# Substitutions in a minibinder against a GxxExxY protein from Nostocales

Target sequence: MNHEEAKETKEEERRMRRFSDEVERLAYGVIGAAIEVHRVLGAGFLERVYHQALATEFRLRGIPHKSKHLVAVNYKGYPIGEGELDFLVGDSF

Starting binder sequence: MSKFDLSIFLPDTGNKIRLEGEREFAELFRRMAETLREELPYAEVRVEEDEENDVTRLDMIIPSEEEAEQ

Here is the predicted structure of the unmutated complex.
Amino acid sequence: MNHEEAKETKEEERRMRRFSDEVERLAYGVIGAAIEVHRVLGAGFLERVYHQALATEFRLRGIPHKSKHLVAVNYKGYPIGEGELDFLVGDSF
Amino acid sequence: MSKFDLSIFLPDTGNKIRLEGEREFAELFRRMAETLREELPYAEVRVEEDEENDVTRLDMIIPSEEEAEQ
Repeated sequence: MNHEEAKETKEEERRMRRFSDEVERLAYGVIGAAIEVHRVLGAGFLERVYHQALATEFRLRGIPHKSKHLVAVNYKGYPIGEGELDFLVGDSF
Repeated sequence: MSKFDLSIFLPDTGNKIRLEGEREFAELFRRMAETLREELPYAEVRVEEDEENDVTRLDMIIPSEEEAEQ
């Protein structure tokens, strides 16, 4: 690999590493938030309560998120409606 | 530039959580599962790769307050 190709490969590896580190941080943050919600509330509430508590914990932790995100659903190439994620978490907002 | 969003699902009464992301992060989810099993020995943690939908998933069943206290 000549000098120019080696330099380009190193820059690409750094970019991919930062991307991977950010995903890891978000994923652990989400799991930690979920654990905290269940530790505080315990069992027995309706799903909606856990949903709101988790959204609150995300805000307290500064985790960027969208609640009840809609995604297009297709069946054999035909739009049949929308599915709903409970949350979408990432850096694209 | 790639987007690294995680899809979160609460498919049960709130004591289960599912993370879904791109397949390239399967190693991350496996490492997370090992850590979670060590820190939460009562939790059930599962990692699956879904080749058909090109995603990987981490499922965790969070123990009830009663089970966690025992």

All structures and outcomes described here were computed, and none was measured in an experiment.

## Met1 to Gln

Met1, at the binder's amino terminus, had no steady contact with the target. Replacing it with Gln was predicted to be deleterious. Gln1 only grazed target Asp91, while binder Met60 gained packing on target Ile35 and binder Met32 lost target Ile31. These small changes did not explain the result.

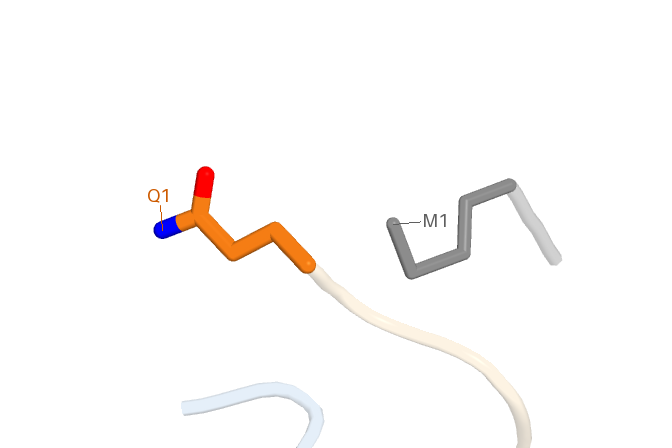
Met1 to Gln, with the old binder laid onto the new pose and no target residue close enough to draw; close-ups show old side chains in gray, new ones in orange and target residues in blue. Dashes in these pictures mark polar contacts in a single prediction; the text follows the consensus of the predictions, so the two can differ.

## Leu6 to Tyr

Leu6, in the binder's first strand, packed on target Ala27 and formed a backbone hydrogen bond with target Val89. The Tyr variant was predicted to bind worse and could not be placed with confidence. The large ring probably fitted poorly where the strand lay against the target helix.

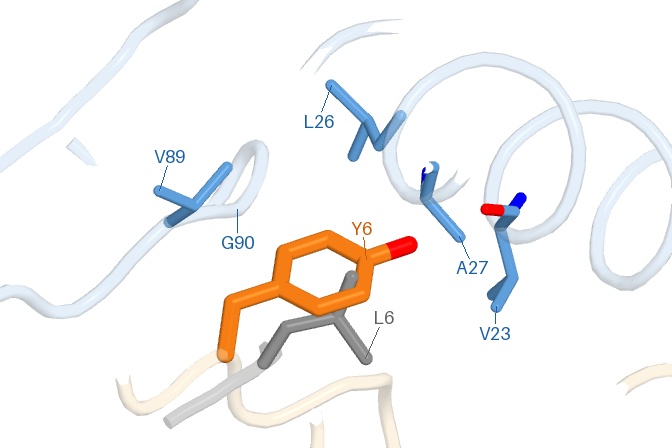
Leu6 to Tyr, with the variant laid onto the earlier pose, near target Leu26, Ala27 and Val89.

## Glu24 to Asp and Phe25 to Lys

In a binder loop, Glu24 brushed target Phe19, and Phe25 packed on target Phe19 and Val23. The pair of substitutions was predicted to be harmful, and no reliable pose emerged. Putting a charge against a hydrophobic patch was a plausible cause, although Lys25 was not tested alone.

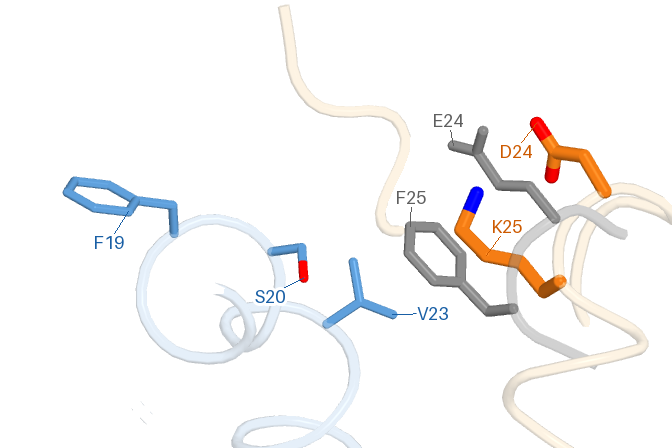
Glu24 to Asp and Phe25 to Lys, near target Phe19, Ser20 and Val23.

## Ile17 to Met

Ile17, in the binder's second strand, rested on target Ala34. Met was predicted to be beneficial, and this variant became the working design. Met17 kept the same partner, and binder Arg31 gained a hydrogen bond to target Tyr28. The flexible, unbranched side chain may have settled more easily against the helix.

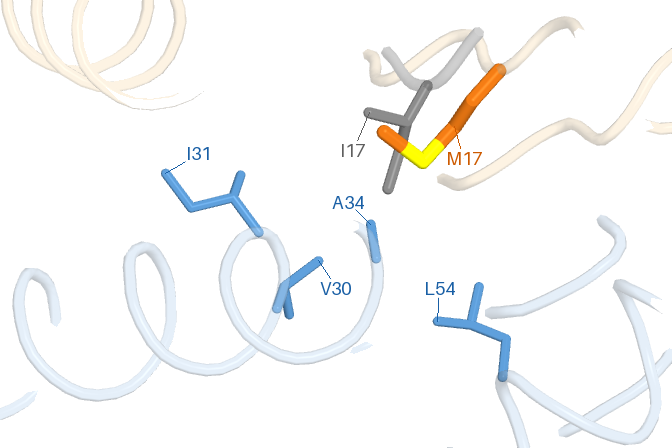
Ile17 to Met, near target Val30, Ile31, Ala34 and Leu54.

## Asp5 to Thr and Phe9 to His

In the first strand, Asp5 hydrogen-bonded to target Ser92 and lay near the like charge of target Asp91, while Phe9 packed on target Leu85. The variant was inferior by the score. The binder adopted a different pose, in which neither new residue held a steady contact. Losing the hydrogen bond or the hydrophobic ring may have outweighed any relief of repulsion.

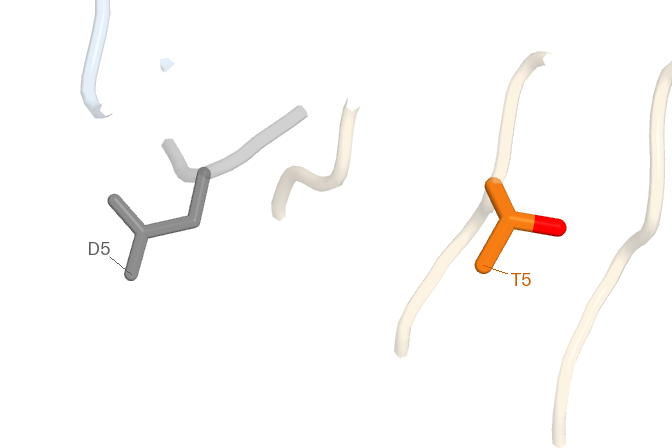
Asp5 to Thr, with the old binder laid onto the new pose and no target residue close enough to draw.

## Met17 to Leu and Leu28 to Met

Met17 packed on target Ala34, and Leu28, in the binder's first helix, packed on target Phe19 and Ala27. This variant was expected to be a far weaker binder and had no dependable pose. Both substitutions preserved hydrophobicity, which suggested that shape mattered at one or both sites.

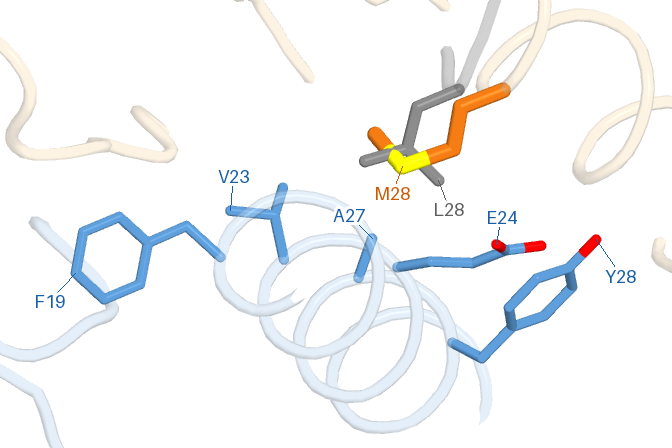
Leu28 to Met, near target Phe19, Glu24, Ala27 and Tyr28.

## Ile8 to Leu and Leu10 to Arg

Ile8 packed on target Phe58 and Phe87 and paired its backbone with target Asp86 and Phe87. Leu10 touched target Glu47, His51 and Asp86, also hydrogen-bonding to the last through its backbone. Together the substitutions were predicted to be deleterious.

The pose shifted, leaving Leu8 on target His51 and Leu54, and Arg10 on target Glu47 alone. The backbone bond to target Val89 passed from binder Leu6 to binder Lys3 and Phe4. The strand had apparently slipped out of register, perhaps because the original side chains had helped to locate it.

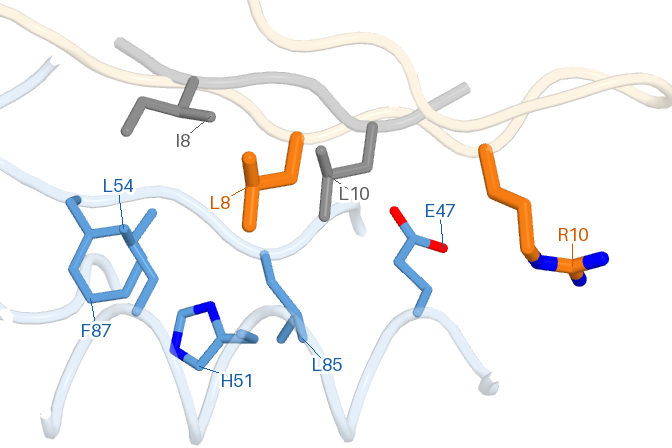
Ile8 to Leu and Leu10 to Arg, with the old binder laid onto the new pose, near target Glu47, His51, Leu54 and Phe87.

## Asp5 to Thr, Ser7 to Asn, Met17 to Leu and Thr35 to Ile

Asp5 bonded to target Ser92, while Ser7, Met17 and the helical Thr35 lay on target Leu85, Ala34 and Ile31, respectively. The combination was predicted to bind worse.

In a different pose, Leu17 reached target Ala34, His38, Tyr50, His51 and Leu54, but Thr5 and Asn7 had no steady partners, and Ile35 only skimmed target Tyr28. Richer packing at one site apparently failed to make up for losses along the first strand.

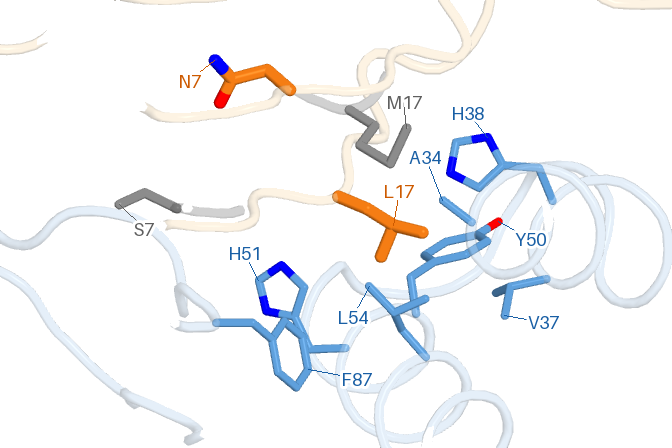
Met17 to Leu and Ser7 to Asn, near target Ala34, His38, Tyr50, His51 and Phe87.

## Leu6 to Met and Leu28 to Lys

In the working design, Leu6 packed on target Val30 and paired with target Val89, while Leu28 lay on target Phe19 and Ala27. The substitutions were predicted to be very harmful, and the pose became uncertain. A charge at position 28 would suit those nonpolar partners poorly, but Met6 may also have contributed.

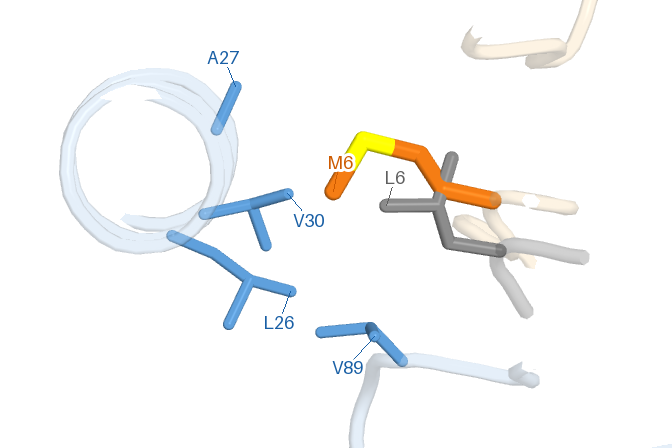
Leu6 to Met, near target Leu26, Ala27, Val30 and Val89.

## Ser7 to His and Thr13 to Gly

Ser7 lay against target Leu85, whereas Thr13, in a binder loop, had no steady partner. The variant was superior by the score and became the working design.

His7 stayed on target Leu85, and Gly13 lightly touched target Phe45, Glu47 and Tyr50. Binder Asp5 moved away from target Asp91 and packed on target Leu88, and binder Ile8 gained target Val30, although binder Leu10 lost target Glu47. Either a broader side chain on the strand or a more pliable loop could have helped.

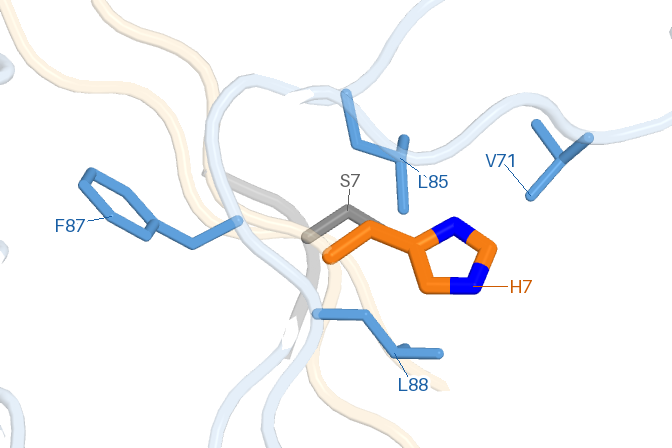
Ser7 to His, near target Val71, Leu85, Phe87 and Leu88.

## Asp5 to Gln, Pro11 to Leu, Leu19 to Ile and Thr35 to Ile

Asp5 contacted target Leu88 and Ser92, and Pro11, at the end of the same strand, had no steady contact. Leu19, in the second strand, grazed target Ile31, on which Thr35 packed. This variant was expected to be a stronger binder, and all four substitutions were carried forward.

Gln5 kept the packing and hydrogen bond without a negative charge, Leu11 remained free, and Ile19 brushed target Val30 and Ile31. Binder Ile35 added packing on target Tyr28, as did binder Leu28 and Met32. Better hydrophobic cover of that ring was a plausible benefit, though no substitution could be credited individually.

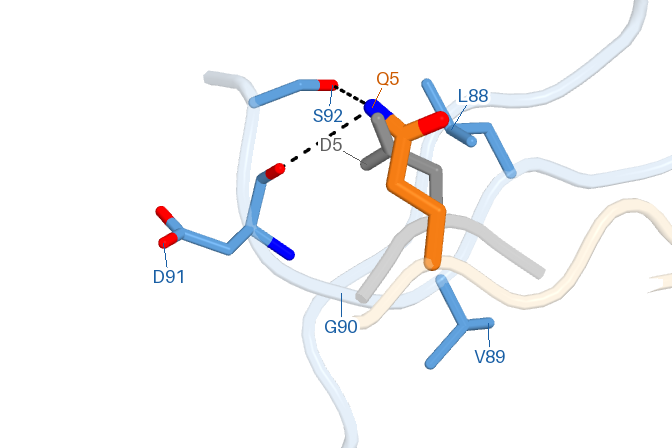
Asp5 to Gln, near target Leu88, Asp91 and Ser92.

## Met1 to Asn

The terminal Met1 still had no steady partner. Asn was predicted to be helpful and was kept in the working design. It made no steady contact either, so the interface did not explain why it differed from the earlier Gln.

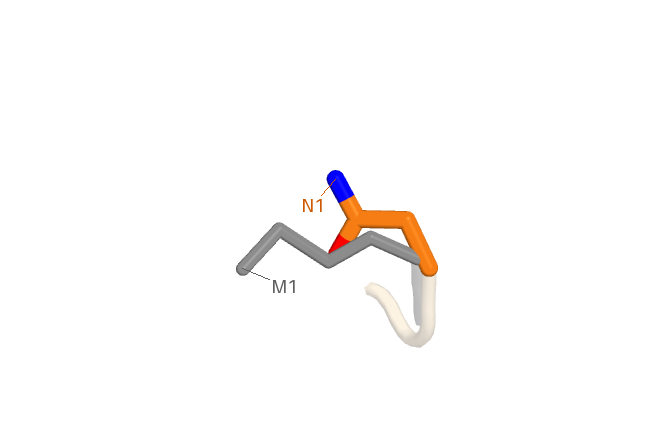
Met1 to Asn, with no target residue close enough to draw.

## Phe4 to Gln and Ile35 to Trp

Phe4, just before the first strand, packed on target Val23 and Leu26 and formed a backbone bond with target Asp91. Binder Ile35 packed on target Tyr28 and Ile31. The variant was predicted to bind worse.

Gln4 hydrogen-bonded to target Ser20 and retained target Val23, but lost target Leu26 and the backbone bond. Trp35 extended its packing to target Gly32 and Ile35. The loss at position 4 may have outweighed these gains, or Trp may have been too bulky.

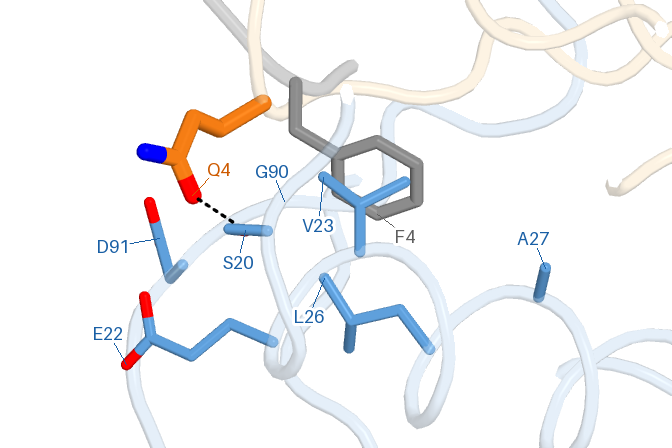
Phe4 to Gln, near target Ser20, Val23, Leu26 and Asp91.

## Ile8 to Val and Met32 to Phe

Ile8 packed on target Val30, Phe58 and Phe87, and Met32, in the first helix, covered target Ala27, Tyr28 and Ile31. The variant was far inferior by the score.

Val8 preserved the backbone pairing but packed only on target Phe87. Phe32 kept the partners of Met, yet binder Leu28 lost target Phe19 and Ala27. An underfilled pocket at position 8, a rigid ring displacing the helix, or both could have been responsible.

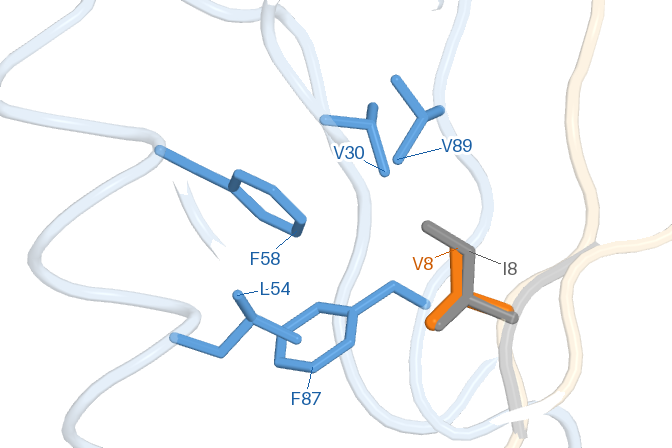
Ile8 to Val, near target Val30, Phe58 and Phe87.

## Met32 to Ala

Met32, which spanned target Ala27, Tyr28 and Ile31, was next changed alone. Ala was predicted to be strongly deleterious. It reached only target Tyr28, while binder Ile8 lost target Phe58 and binder Leu28 lost target Phe19. The long side chain probably both filled space against the target helix and kept neighboring contacts aligned.

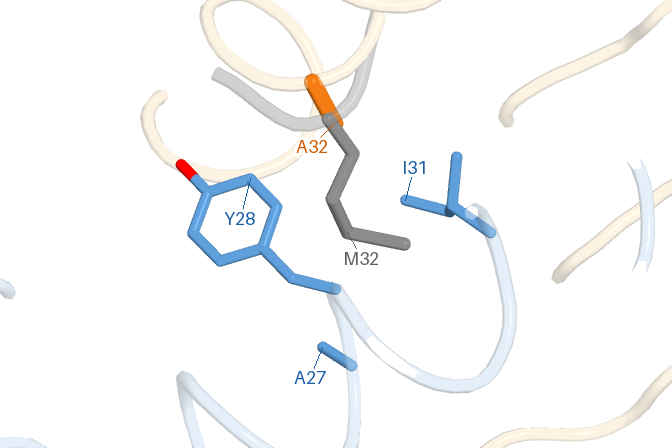
Met32 to Ala, near target Ala27, Tyr28 and Ile31.

## Phe4 to Asp, Glu24 to Gln, Leu36 to Asn and Ala68 to Gln

Phe4 lay on target Val23 and Leu26, Glu24 grazed target Arg17 and Phe19, and the helical Leu36 packed on target Ile31 and Ile35. Ala68, in the binder's tail, had no steady contact. The combination was predicted to be harmful.

Asp4 lost target Leu26 and the backbone bond to target Asp91, whose like charge now lay close by. Asn36 kept the partners of Leu, and neither Gln made a steady contact. Repulsion and polar groups on hydrophobic surfaces were likely liabilities.

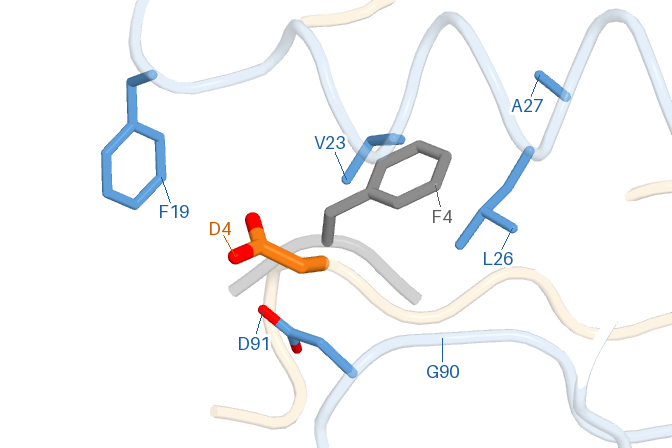
Phe4 to Asp, near target Val23, Leu26 and Asp91.

## Ile62 to Val and Ala68 to Leu

Ile62, in the binder's fourth strand, packed on target His38, while Ala68 was free. These substitutions were predicted to be neutral and were not kept. Val62 still reached target His38 and Leu68 found no partner, so the shorter side chain at position 62 seemed sufficient.

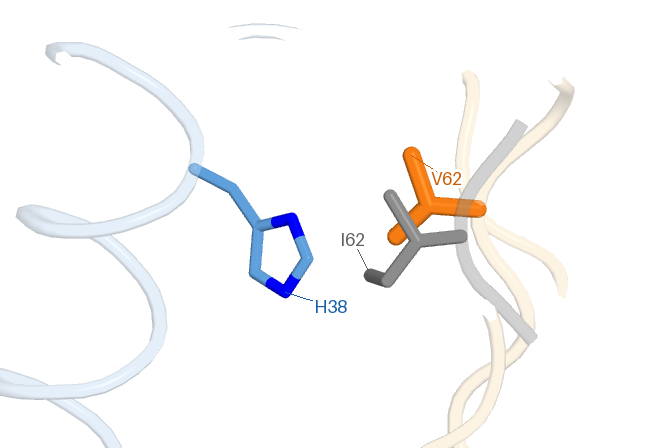
Ile62 to Val, beside target His38.

## Ser64 to Gln

Ser64, in a binder loop, had no steady target contact. Gln was predicted to be harmless, and the working design stayed unchanged. Gln64 brushed target Ala43 and Gly44, and binder Phe25 gained target Val23, apparently with little effect.

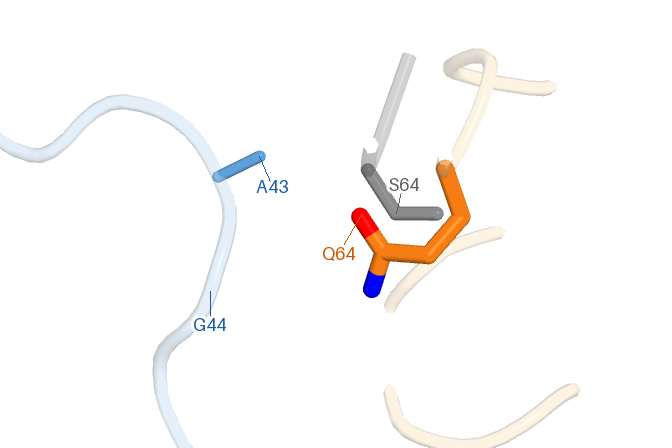
Ser64 to Gln, near target Ala43 and Gly44.

## Ile19 to Val

Binder Ile19 lightly touched target Val30 and Ile31. The Val variant was predicted to bind about equally well, and Ile was retained. Val19 had no steady contact, suggesting that those glancing interactions had contributed little.

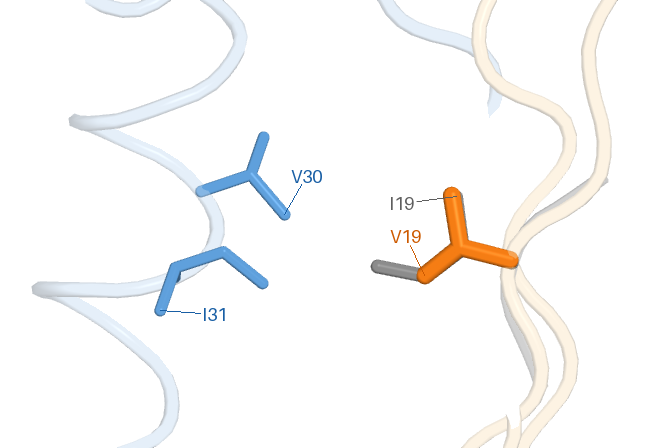
Ile19 to Val, near target Val30 and Ile31.

## The final design

The best design overall carried Asn1, Gln5, His7, Leu11, Gly13, Met17, Ile19 and Ile35. It was predicted to bind far better than the starting design, with a confidently modelled interface.

Final binder sequence: NSKFQLHIFLLDGGNKMRIEGEREFAELFRRMAEILREELPYAEVRVEEDEENDVTRLDMIIPSEEEAEQ

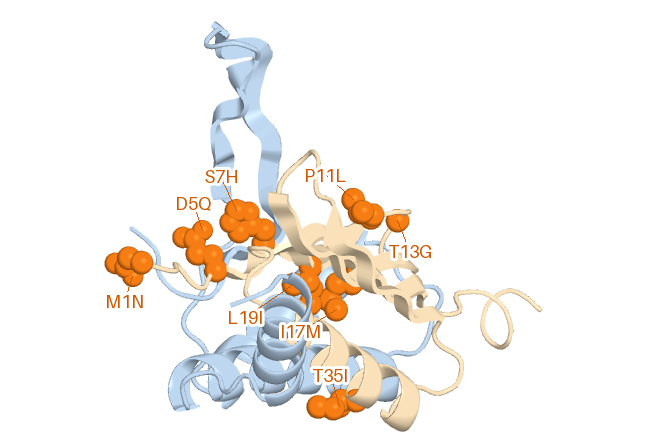
The final complex, with the target in pale blue, the binder in pale orange and side chains that differ from the start as orange spheres.

## What the target wants from a binder

The predictions favored a binder strand paired with the target's backbone at Asp86, Phe87 and Val89, with hydrophobic side chains of particular shapes along it. Binder Phe4 covered target Val23 and Leu26, Leu6 met target Val30, Ile8 reached target Phe58 and Phe87, and Leu10 lay by target His51. On the alternate face, binder Gln5, His7 and Phe9 rested on target Leu88 or Leu85. In the next strand, Met17 was preferred to Ile against target Ala34.

They also favored a hydrophobic helix face, formed by binder Leu28, Met32, Ile35 and Leu36, over target Ala27, Tyr28, Ile31 and Ile35, with binder Phe25 on target Phe19. At its edges, binder Arg31 and Glu39 formed salt bridges with target Glu24 and Arg39, although neither was varied. Binder positions 19, 62, 64 and 68 tolerated the changes tried in the last variants.

The clearest substitutions to avoid were Ala at binder position 32 and Tyr at position 6, each tested alone. Evidence from combined substitutions also argued against polar or charged residues at binder positions 4, 10, 25 and 28, and against even conservative changes to Ile8.